Review of a minibinder design against an EthD family reductase

The target was an EthD family reductase from Sphingomonadaceae, possibly a single domain of it.

Target sequence: MYAIVGMLKRPPEWSRAQFRSWWLEEHAEIAKKLPGLRRYTVHPPTDAFDAVSGKLEGEPSQDGLAFLWFDDKEAAEAAFASPQGEHDRVTFGRTGVSVIIFGTAESREMLG

Starting binder sequence: SEVQEEFERLMIKLMQLMSEFDNAVKRGHPQATEEAKEAVKAQKDKIREFARKNGMPVKFIYNQ

Predicted starting complex, target first:
Amino acid sequence: MYAIVGMLKRPPEWSRAQFRSWWLEEHAEIAKKLPGLRRYTVHPPTDAFDAVSGKLEGEPSQDGLAFLWFDDKEAAEAAFASPQGEHDRVTFGRTGVSVIIFGTAESREMLG
Amino acid sequence: SEVQEEFERLMIKLMQLMSEFDNAVKRGHPQATEEAKEAVKAQKDKIREFARKNGMPVKFIYNQ
Repeated sequence: MYAIVGMLKRPPEWSRAQFRSWWLEEHAEIAKKLPGLRRYTVHPPTDAFDAVSGKLEGEPSQDGLAFLWFDDKEAAEAAFASPQGEHDRVTFGRTGVSVIIFGTAESREMLG
Repeated sequence: SEVQEEFERLMIKLMQLMSEFDNAVKRGHPQATEEAKEAVKAQKDKIREFARKNGMPVKFIYNQ
């Protein structure tokens, strides 16, 4: 299994509500059509802050996590190279949303 | 799967800790900043170990 993990930050001119509406309603409909996508989960922050302390001391520095799961790295690369992947990148790239992208390495059994 | 769900939970915790770090920096609180930085490091290590144990090593990539 292989995951593309995006940690997203809204542009400063968007409210959190505007970002969540775009992300969960508009962008999600584009992203979920990626070929070979097996699991797609999104996680907006709830109360952004340490729930143990109960403090609301500012806004979260990140606005969400997205997980896109594929069978392997090649399936993920093919998905993002596809016409649907280009559509996703173009529509995403016009928003000013920042992304830190994490990838998992495909596992290999070396010890048995 | 349960492995996927646990990996997602660990990453969600990382996002929370990164927010706490960034907030500590904004407040100009050197000791709180250092403690939050160590918490982020510890969470990254926990995620790497989890991924290694489950045959899915993670590499943190900073872009965009």

All structures and outcomes here were computed rather than measured, with each effect inferred by comparing predicted interfaces.

1. The substitution p.Glu8Tyr, in the binder's first helix, gave a far poorer predicted binder than the starting design, which served as the reference. Glu8 had formed a salt bridge with the target's Arg39, hydrogen-bonded to its Thr41 and Trp69, and rested against its Phe67. The variant could not be placed reliably, probably because a bulky, neutral ring cannot replace that carboxylate.

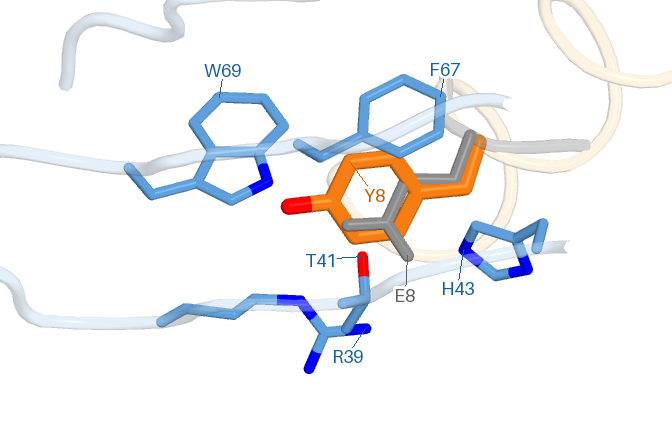
Binder p.Glu8Tyr is overlaid on the earlier pose, with the old side chain gray, the new one orange, and target residues including Arg39, Thr41 and Trp69 blue. The close-ups each come from a single predicted structure, whose polar contacts are dashed; the discussion ignores those that don't recur across predictions.

2. With p.Glu20Leu, further along the same helix, predicted binding was essentially unchanged. Glu20 had made no consistent contact, whereas leucine reached the target's loop residues Phe49 and Ala51. Losses elsewhere, including the backbone hydrogen bond from binder Lys59 to target Gly103, may have offset that gain. The reference stayed.

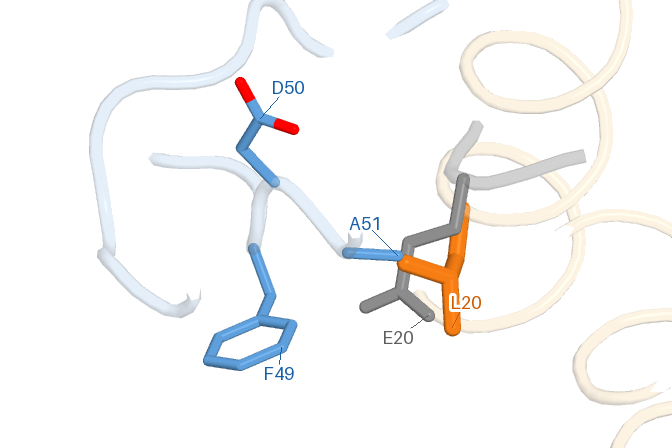
Binder p.Glu20Leu is shown with target Phe49, Asp50 and Ala51.

3. The p.Glu8Leu variant was a much poorer predicted binder and was dropped. No dependable binding mode emerged. Leucine is closer to glutamate in size than tyrosine is, but cannot pair with the target's Arg39 or hydrogen-bond to its Thr41 and Trp69, which suggested that polar chemistry mattered more than bulk.

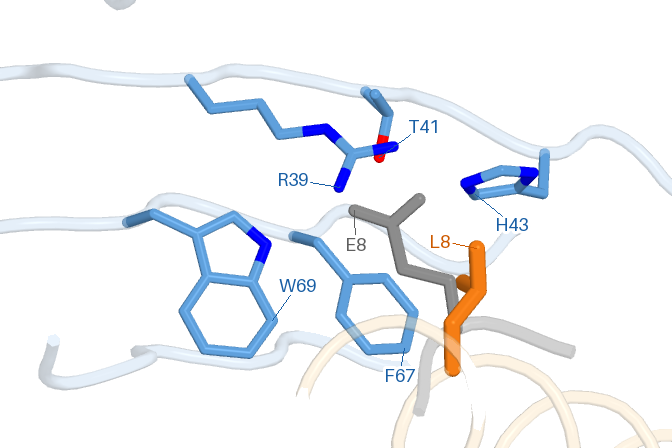
Binder p.Glu8Leu is shown with target Arg39, Thr41 and Trp69.

4. Combining p.Phe7Gly in the first helix with p.Phe60Ile in the C-terminal loop produced a far poorer predicted binder, which was discarded. Binder Phe7 had lain against the target's Phe67, Trp69 and Thr104, and binder Phe60 against its Phe102. The variant's position on the target was uncertain. Glycine removes the side chain and tends to destabilize helices, but both rings went together, so neither loss could be blamed alone.

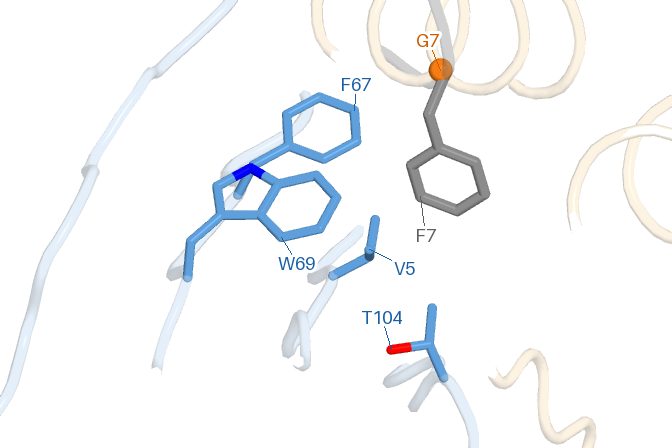
Binder p.Phe7Gly is overlaid on the earlier pose beside target Phe67, Trp69 and Thr104.

5. The pair p.Glu5Gln and p.Val58Leu made a poorer predicted binder and was not kept. Binder position 5, in the first helix, only grazed the target's Arg39 with either side chain. In the binder's C-terminal loop, Val58 had sat against target Thr104, whereas leucine merely brushed that residue and Gly103. Looser packing or the lost charge near Arg39 could have been responsible.

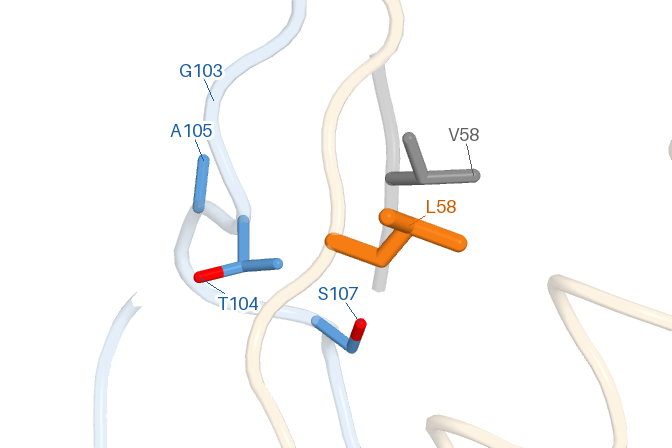
Binder p.Val58Leu is shown with target Gly103, Thr104 and Ala105.

6. A variant carrying p.Met11Val and p.Arg27Ala, both in the first helix, was about level with the reference as a predicted binder. Met11 had contacted the target's Phe67 and Phe102; the shorter valine kept Phe67 and met Leu65 instead of Phe102, apparently an adequate hydrophobic exchange. Binder Arg27 had only skimmed target Glu57, so alanine had little to lose. Neither substitution was retained.

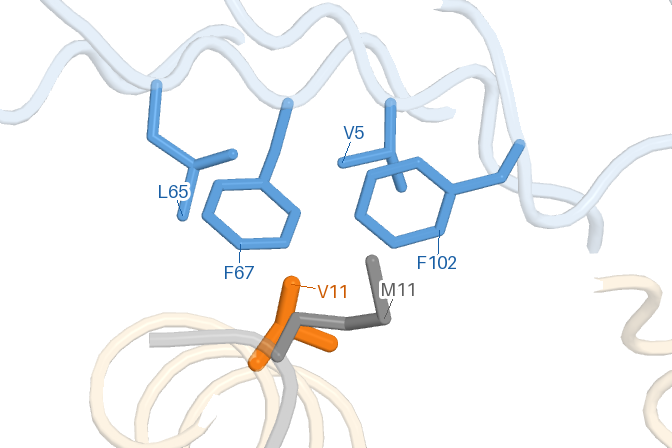
Binder p.Met11Val is shown with target Leu65, Phe67 and Phe102.

7. Together, p.Ile12Met and p.Ile61Thr made no clear difference to predicted binding. In the first helix, methionine covered the target's His43 and Leu65 just as isoleucine had. Binder loop position 61 stayed at the fringe of the target strand around Ile101, and binder His29 picked up target Val52. With the main packing preserved, little seemed to have changed, and the reference stood.

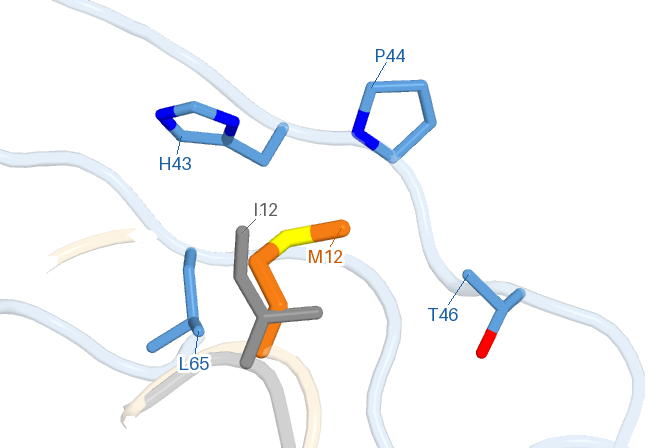
Binder p.Ile12Met is shown with target His43 and Leu65.

8. Pairing p.Glu8Ser with p.Ile12Met yielded a much poorer predicted binder, also set aside. The model found no convincing placement for it. Since Met12 had been tolerated in the previous variant, serine was the likelier cause: it is polar, but short and uncharged, and could not reproduce the salt bridge to the target's Arg39.

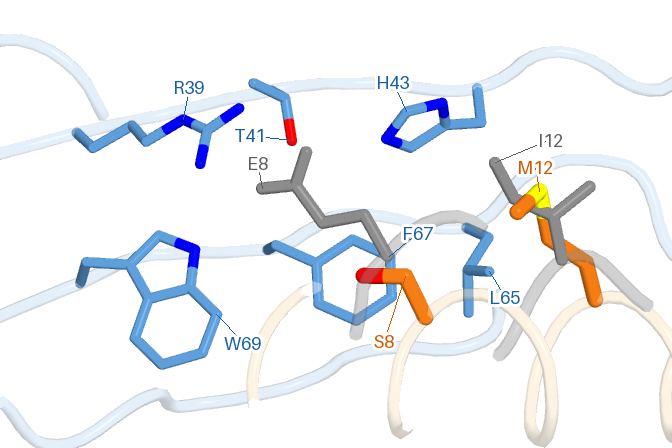
Binder p.Glu8Ser and p.Ile12Met are shown with target Arg39, Thr41, His43, Leu65 and Trp69.

9. The p.Gln4Pro variant was neither a better nor a poorer predicted binder, and was not adopted. Proline kept Gln4's contacts with the target's Arg39 and Trp69 but lost its Met1. Binder Phe7 and Pro57 also shed some packing. Proline is often accommodated in a helix's first turn, which may explain the tolerance.

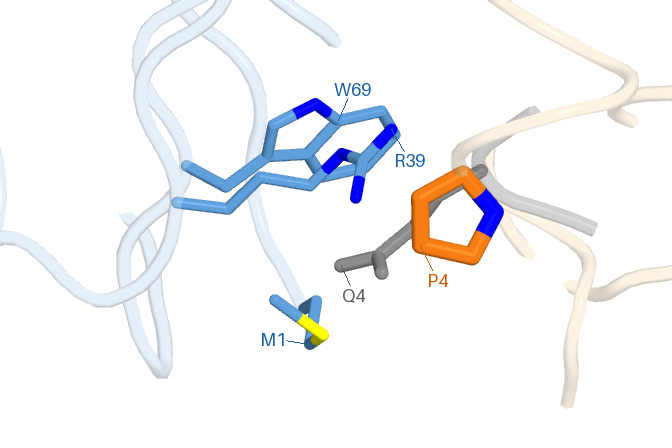
Binder p.Gln4Pro is shown with target Met1, Arg39 and Trp69.

10. Introducing p.Lys41Glu in the second helix gave a better predicted binder, which became the reference. Neither side chain consistently touched the target, so direct contact did not explain the result. Elsewhere, binder Ile12 gained the target's Phe67 and binder Leu14 its Phe102, while binder Pro57 lost a backbone hydrogen bond to target Ala105. The charge reversal may have acted indirectly, through the binder's fold or electrostatics.

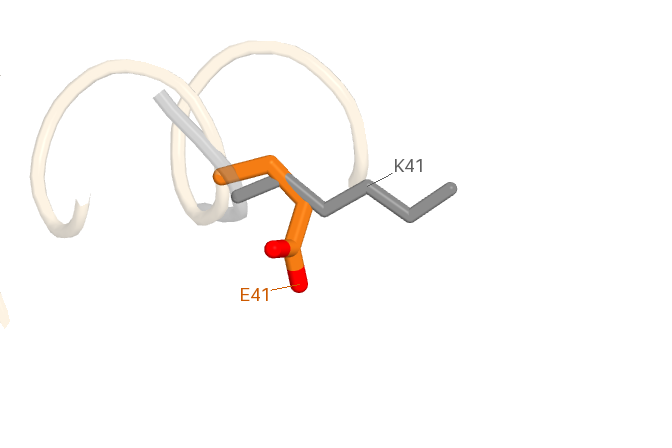
Binder p.Lys41Glu is shown with no target residue close enough to be drawn.

11. With p.Met11Phe and p.Glu20Met, the design was a better predicted binder, and both were carried forward. Phe11 met the same target residues as Met11 now did, Val5, Phe67 and Phe102, plausibly filling that aromatic patch more fully. Glu20 had come to lie on target Phe49, and Met20 extended the contact to Asp50 and Ala51. Nearby, binder Lys13 reached target Phe49 and binder Gln16 hydrogen-bonded to target Asp47. The substitutions' shares were not separated, and leucine's earlier result showed that hydrophobicity at position 20 did not guarantee a gain.

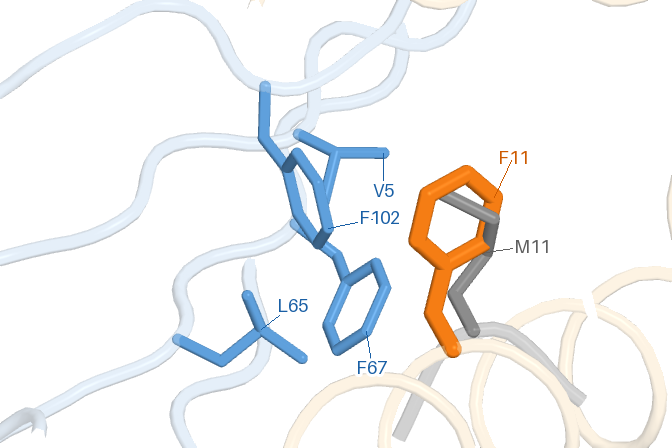
Binder p.Met11Phe is shown with target Val5, Phe67 and Phe102.

12. The single substitution p.Glu35Met, in the second helix, made a better predicted binder and entered the reference. Glu35 had lacked a stable target contact, whereas methionine settled against the target's Ala51, which binder Met20 also touched. A flexible, nonpolar side chain probably suited that small methyl group better than a carboxylate did.

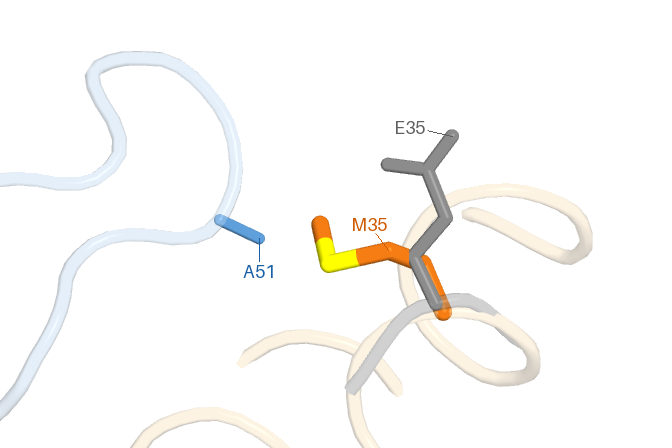
Binder p.Glu35Met is shown with target Ala51.

13. The C-terminal loop substitutions p.Ile61Pro and p.Asn63Asp produced a better predicted binder, and both were kept. Ile61 had packed against the target's Ile101 and made a backbone hydrogen bond to its Phe102. Proline gave up that bond but touched both Ile101 and Gly103, while binder position 63 remained out of steady contact. Binder Phe7 gained target Ala3, and binder Phe11 gained target Gly103. Proline may have stiffened the loop usefully, although the added charge could also have contributed.

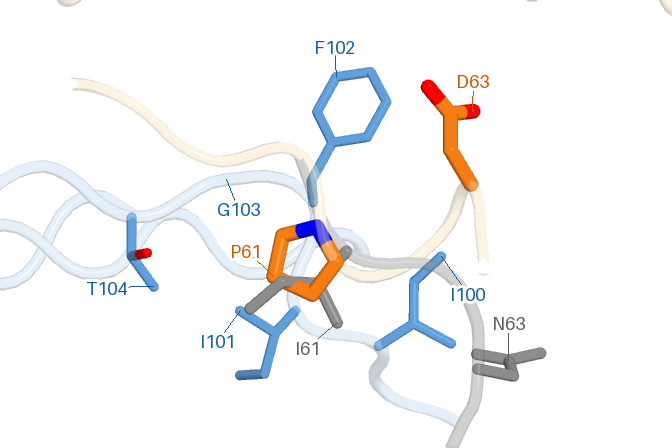
Binder p.Ile61Pro and p.Asn63Asp are shown with the target strand from Ile100 to Thr104.

14. The p.Ser19Asn variant was a far poorer predicted binder, so serine stayed. Ser19, in the first helix, had nestled against the target's Pro60 and Ser61, hydrogen-bonding to Ser61, including its backbone. Asparagine kept those bonds and added one to the backbone of target Gln62, so hydrogen bonding did not explain the decline. Its extra bulk may have shifted the helix, since binder Phe7, Phe11 and Ile12 each lost a contact with the target's sheet, though Phe7 and Met15 gained others.

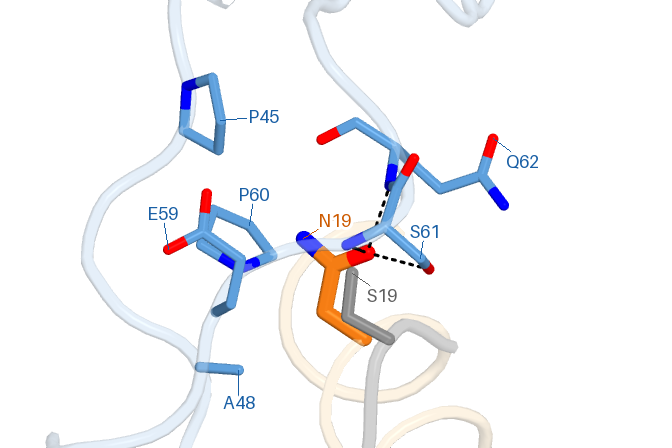
Binder p.Ser19Asn is shown with target Pro60, Ser61 and Gln62.

15. Making p.Phe11Trp and p.Leu14Ala together in the first helix gave a much poorer predicted binder, which was not pursued. Tryptophan retained the target's Val5, Phe67 and Phe102 but lost its Gly103. Alanine gave up Leu14's contact with target Phe102, and binder Met18 left that ring too, although binder Phe60 returned to it. An oversized ring, thinner cover over Phe102, or both could have been at fault.

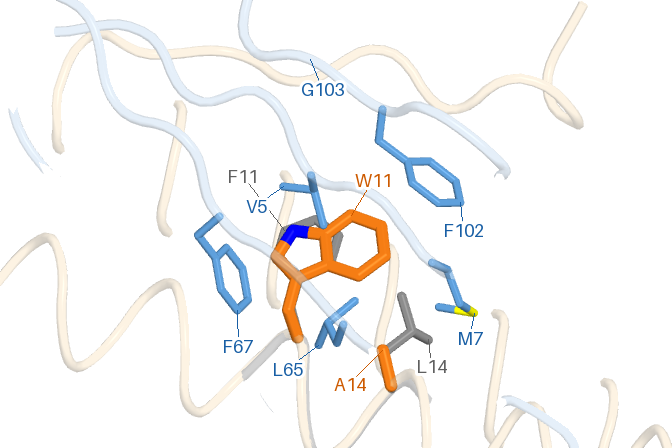
Binder p.Phe11Trp and p.Leu14Ala are shown with target Val5, Phe67, Phe102 and Gly103.

16. A variant with p.Gln4Lys and p.Lys59His was a poorer predicted binder and left the reference unchanged. Lys4 kept the glutamine's contacts with the target's Met1, Arg39 and Trp69, though it brought a positive charge near the arginine. In the binder's loop, position 59 switched its backbone hydrogen bond from target Thr104 to Gly103. Binder Phe7 and Phe11 lost contacts along that same strand, suggesting a less favorable alignment.

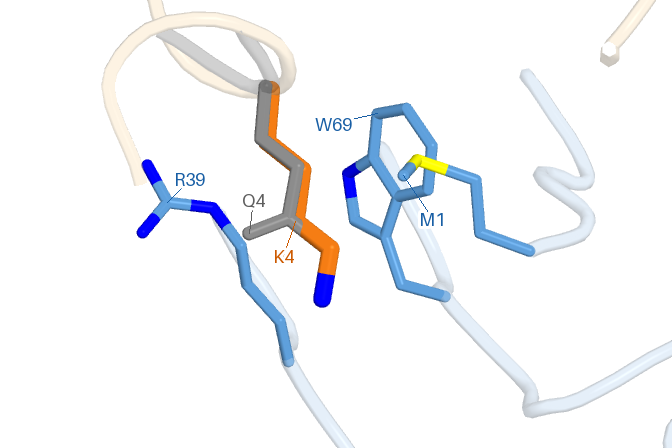
Binder p.Gln4Lys is shown with target Met1, Arg39 and Trp69.

17. When p.Gln4Lys was combined with p.Met15Ser, predicted binding stayed about the same, and neither was adopted. Lys4 still touched the target's Arg39 and Trp69. In mid-helix, Ser15 lost methionine's packing on target Met7 and Pro45, kept Leu65 and reached Phe102. Its backbone and binder Ser19 both hydrogen-bonded to target Gln62, perhaps compensating. The result pointed tentatively to His59 as the previous variant's liability.

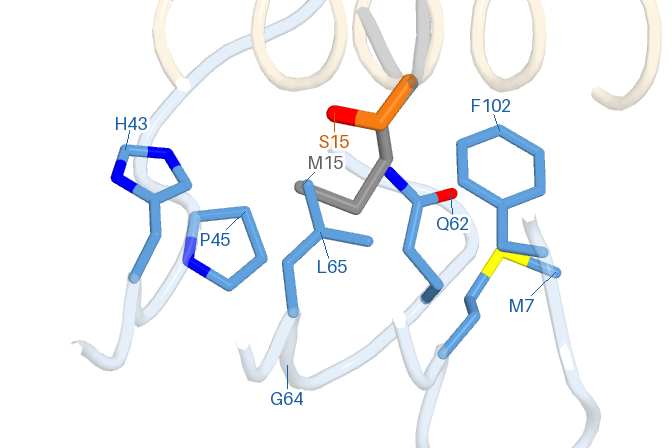
Binder p.Met15Ser is shown with target Met7, Pro45, Gln62, Leu65 and Phe102.

18. The combination of p.Gln4Asn and p.Leu14Val made a poorer predicted binder and was not retained. Asn4 lost the target's Met1, but so had variants that held level. Val14 still touched target Phe102, while binder Phe7, Met15 and Gln16 each lost some packing. Both new residues are shorter and less helix-friendly than those they replaced, so either might have unsettled the first helix.

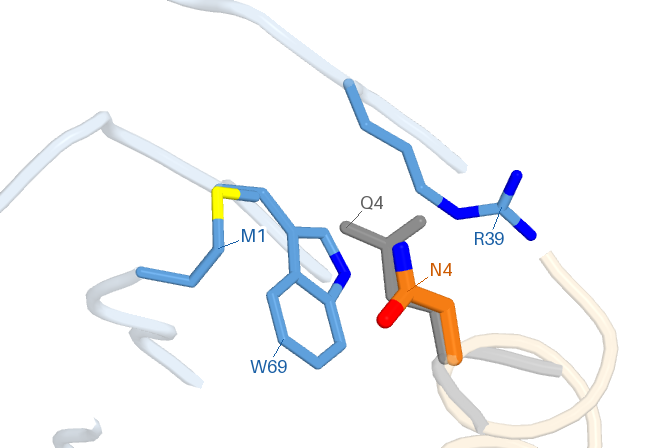
Binder p.Gln4Asn is shown with target Met1, Arg39 and Trp69.

The best design was variant 13, carrying p.Met11Phe, p.Glu20Met, p.Glu35Met, p.Lys41Glu, p.Ile61Pro and p.Asn63Asp. It was a far better predicted binder than the starting design, with a confidently modelled interface.

Final binder sequence: SEVQEEFERLFIKLMQLMSMFDNAVKRGHPQATEMAKEAVEAQKDKIREFARKNGMPVKFPYDQ

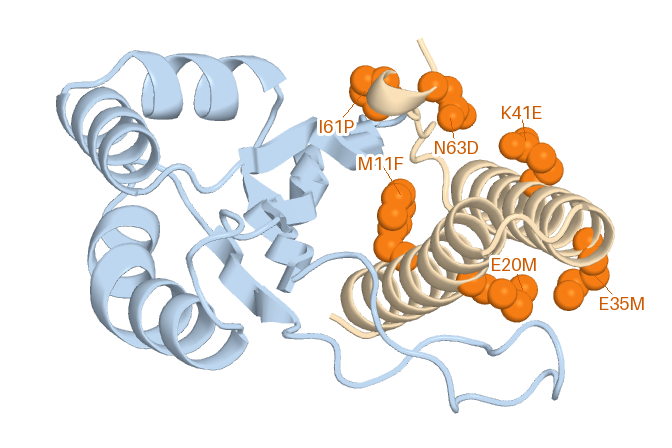
The final complex is shown with the target pale blue, the binder pale orange and the side chains that differ from the start as orange spheres.

The predictions favored a helix laid across the target's sheet and anchored by binder Glu8 at target Arg39, Thr41 and Trp69. Around it, they favored aromatic Phe7 and Phe11 and aliphatic Ile12 and Leu14, together covering the target's Val5, Phe67, Trp69 and Phe102. Against the target's loops, the preferred binder had a small hydroxyl side chain at position 19, facing Ser61, and methionines at 20 and 35, beside Ala51. Its C-terminal loop followed the target's Ile100 to Glu106 stretch, using Val58, Pro61 and backbone hydrogen bonds from Pro57 and Lys59. Glu41 helped without steady contact. Of the retained substitutions, only Met35 and Glu41 were tested alone.

Binder positions 4, 15 and 27 appeared more forgiving. The predictions argued most clearly against replacing Glu8 or enlarging Ser19 to asparagine. On the less direct evidence of paired substitutions, they also discouraged removing the ring at 7, tryptophan at 11, shortening Leu14, and disturbing binder residues 58 to 60.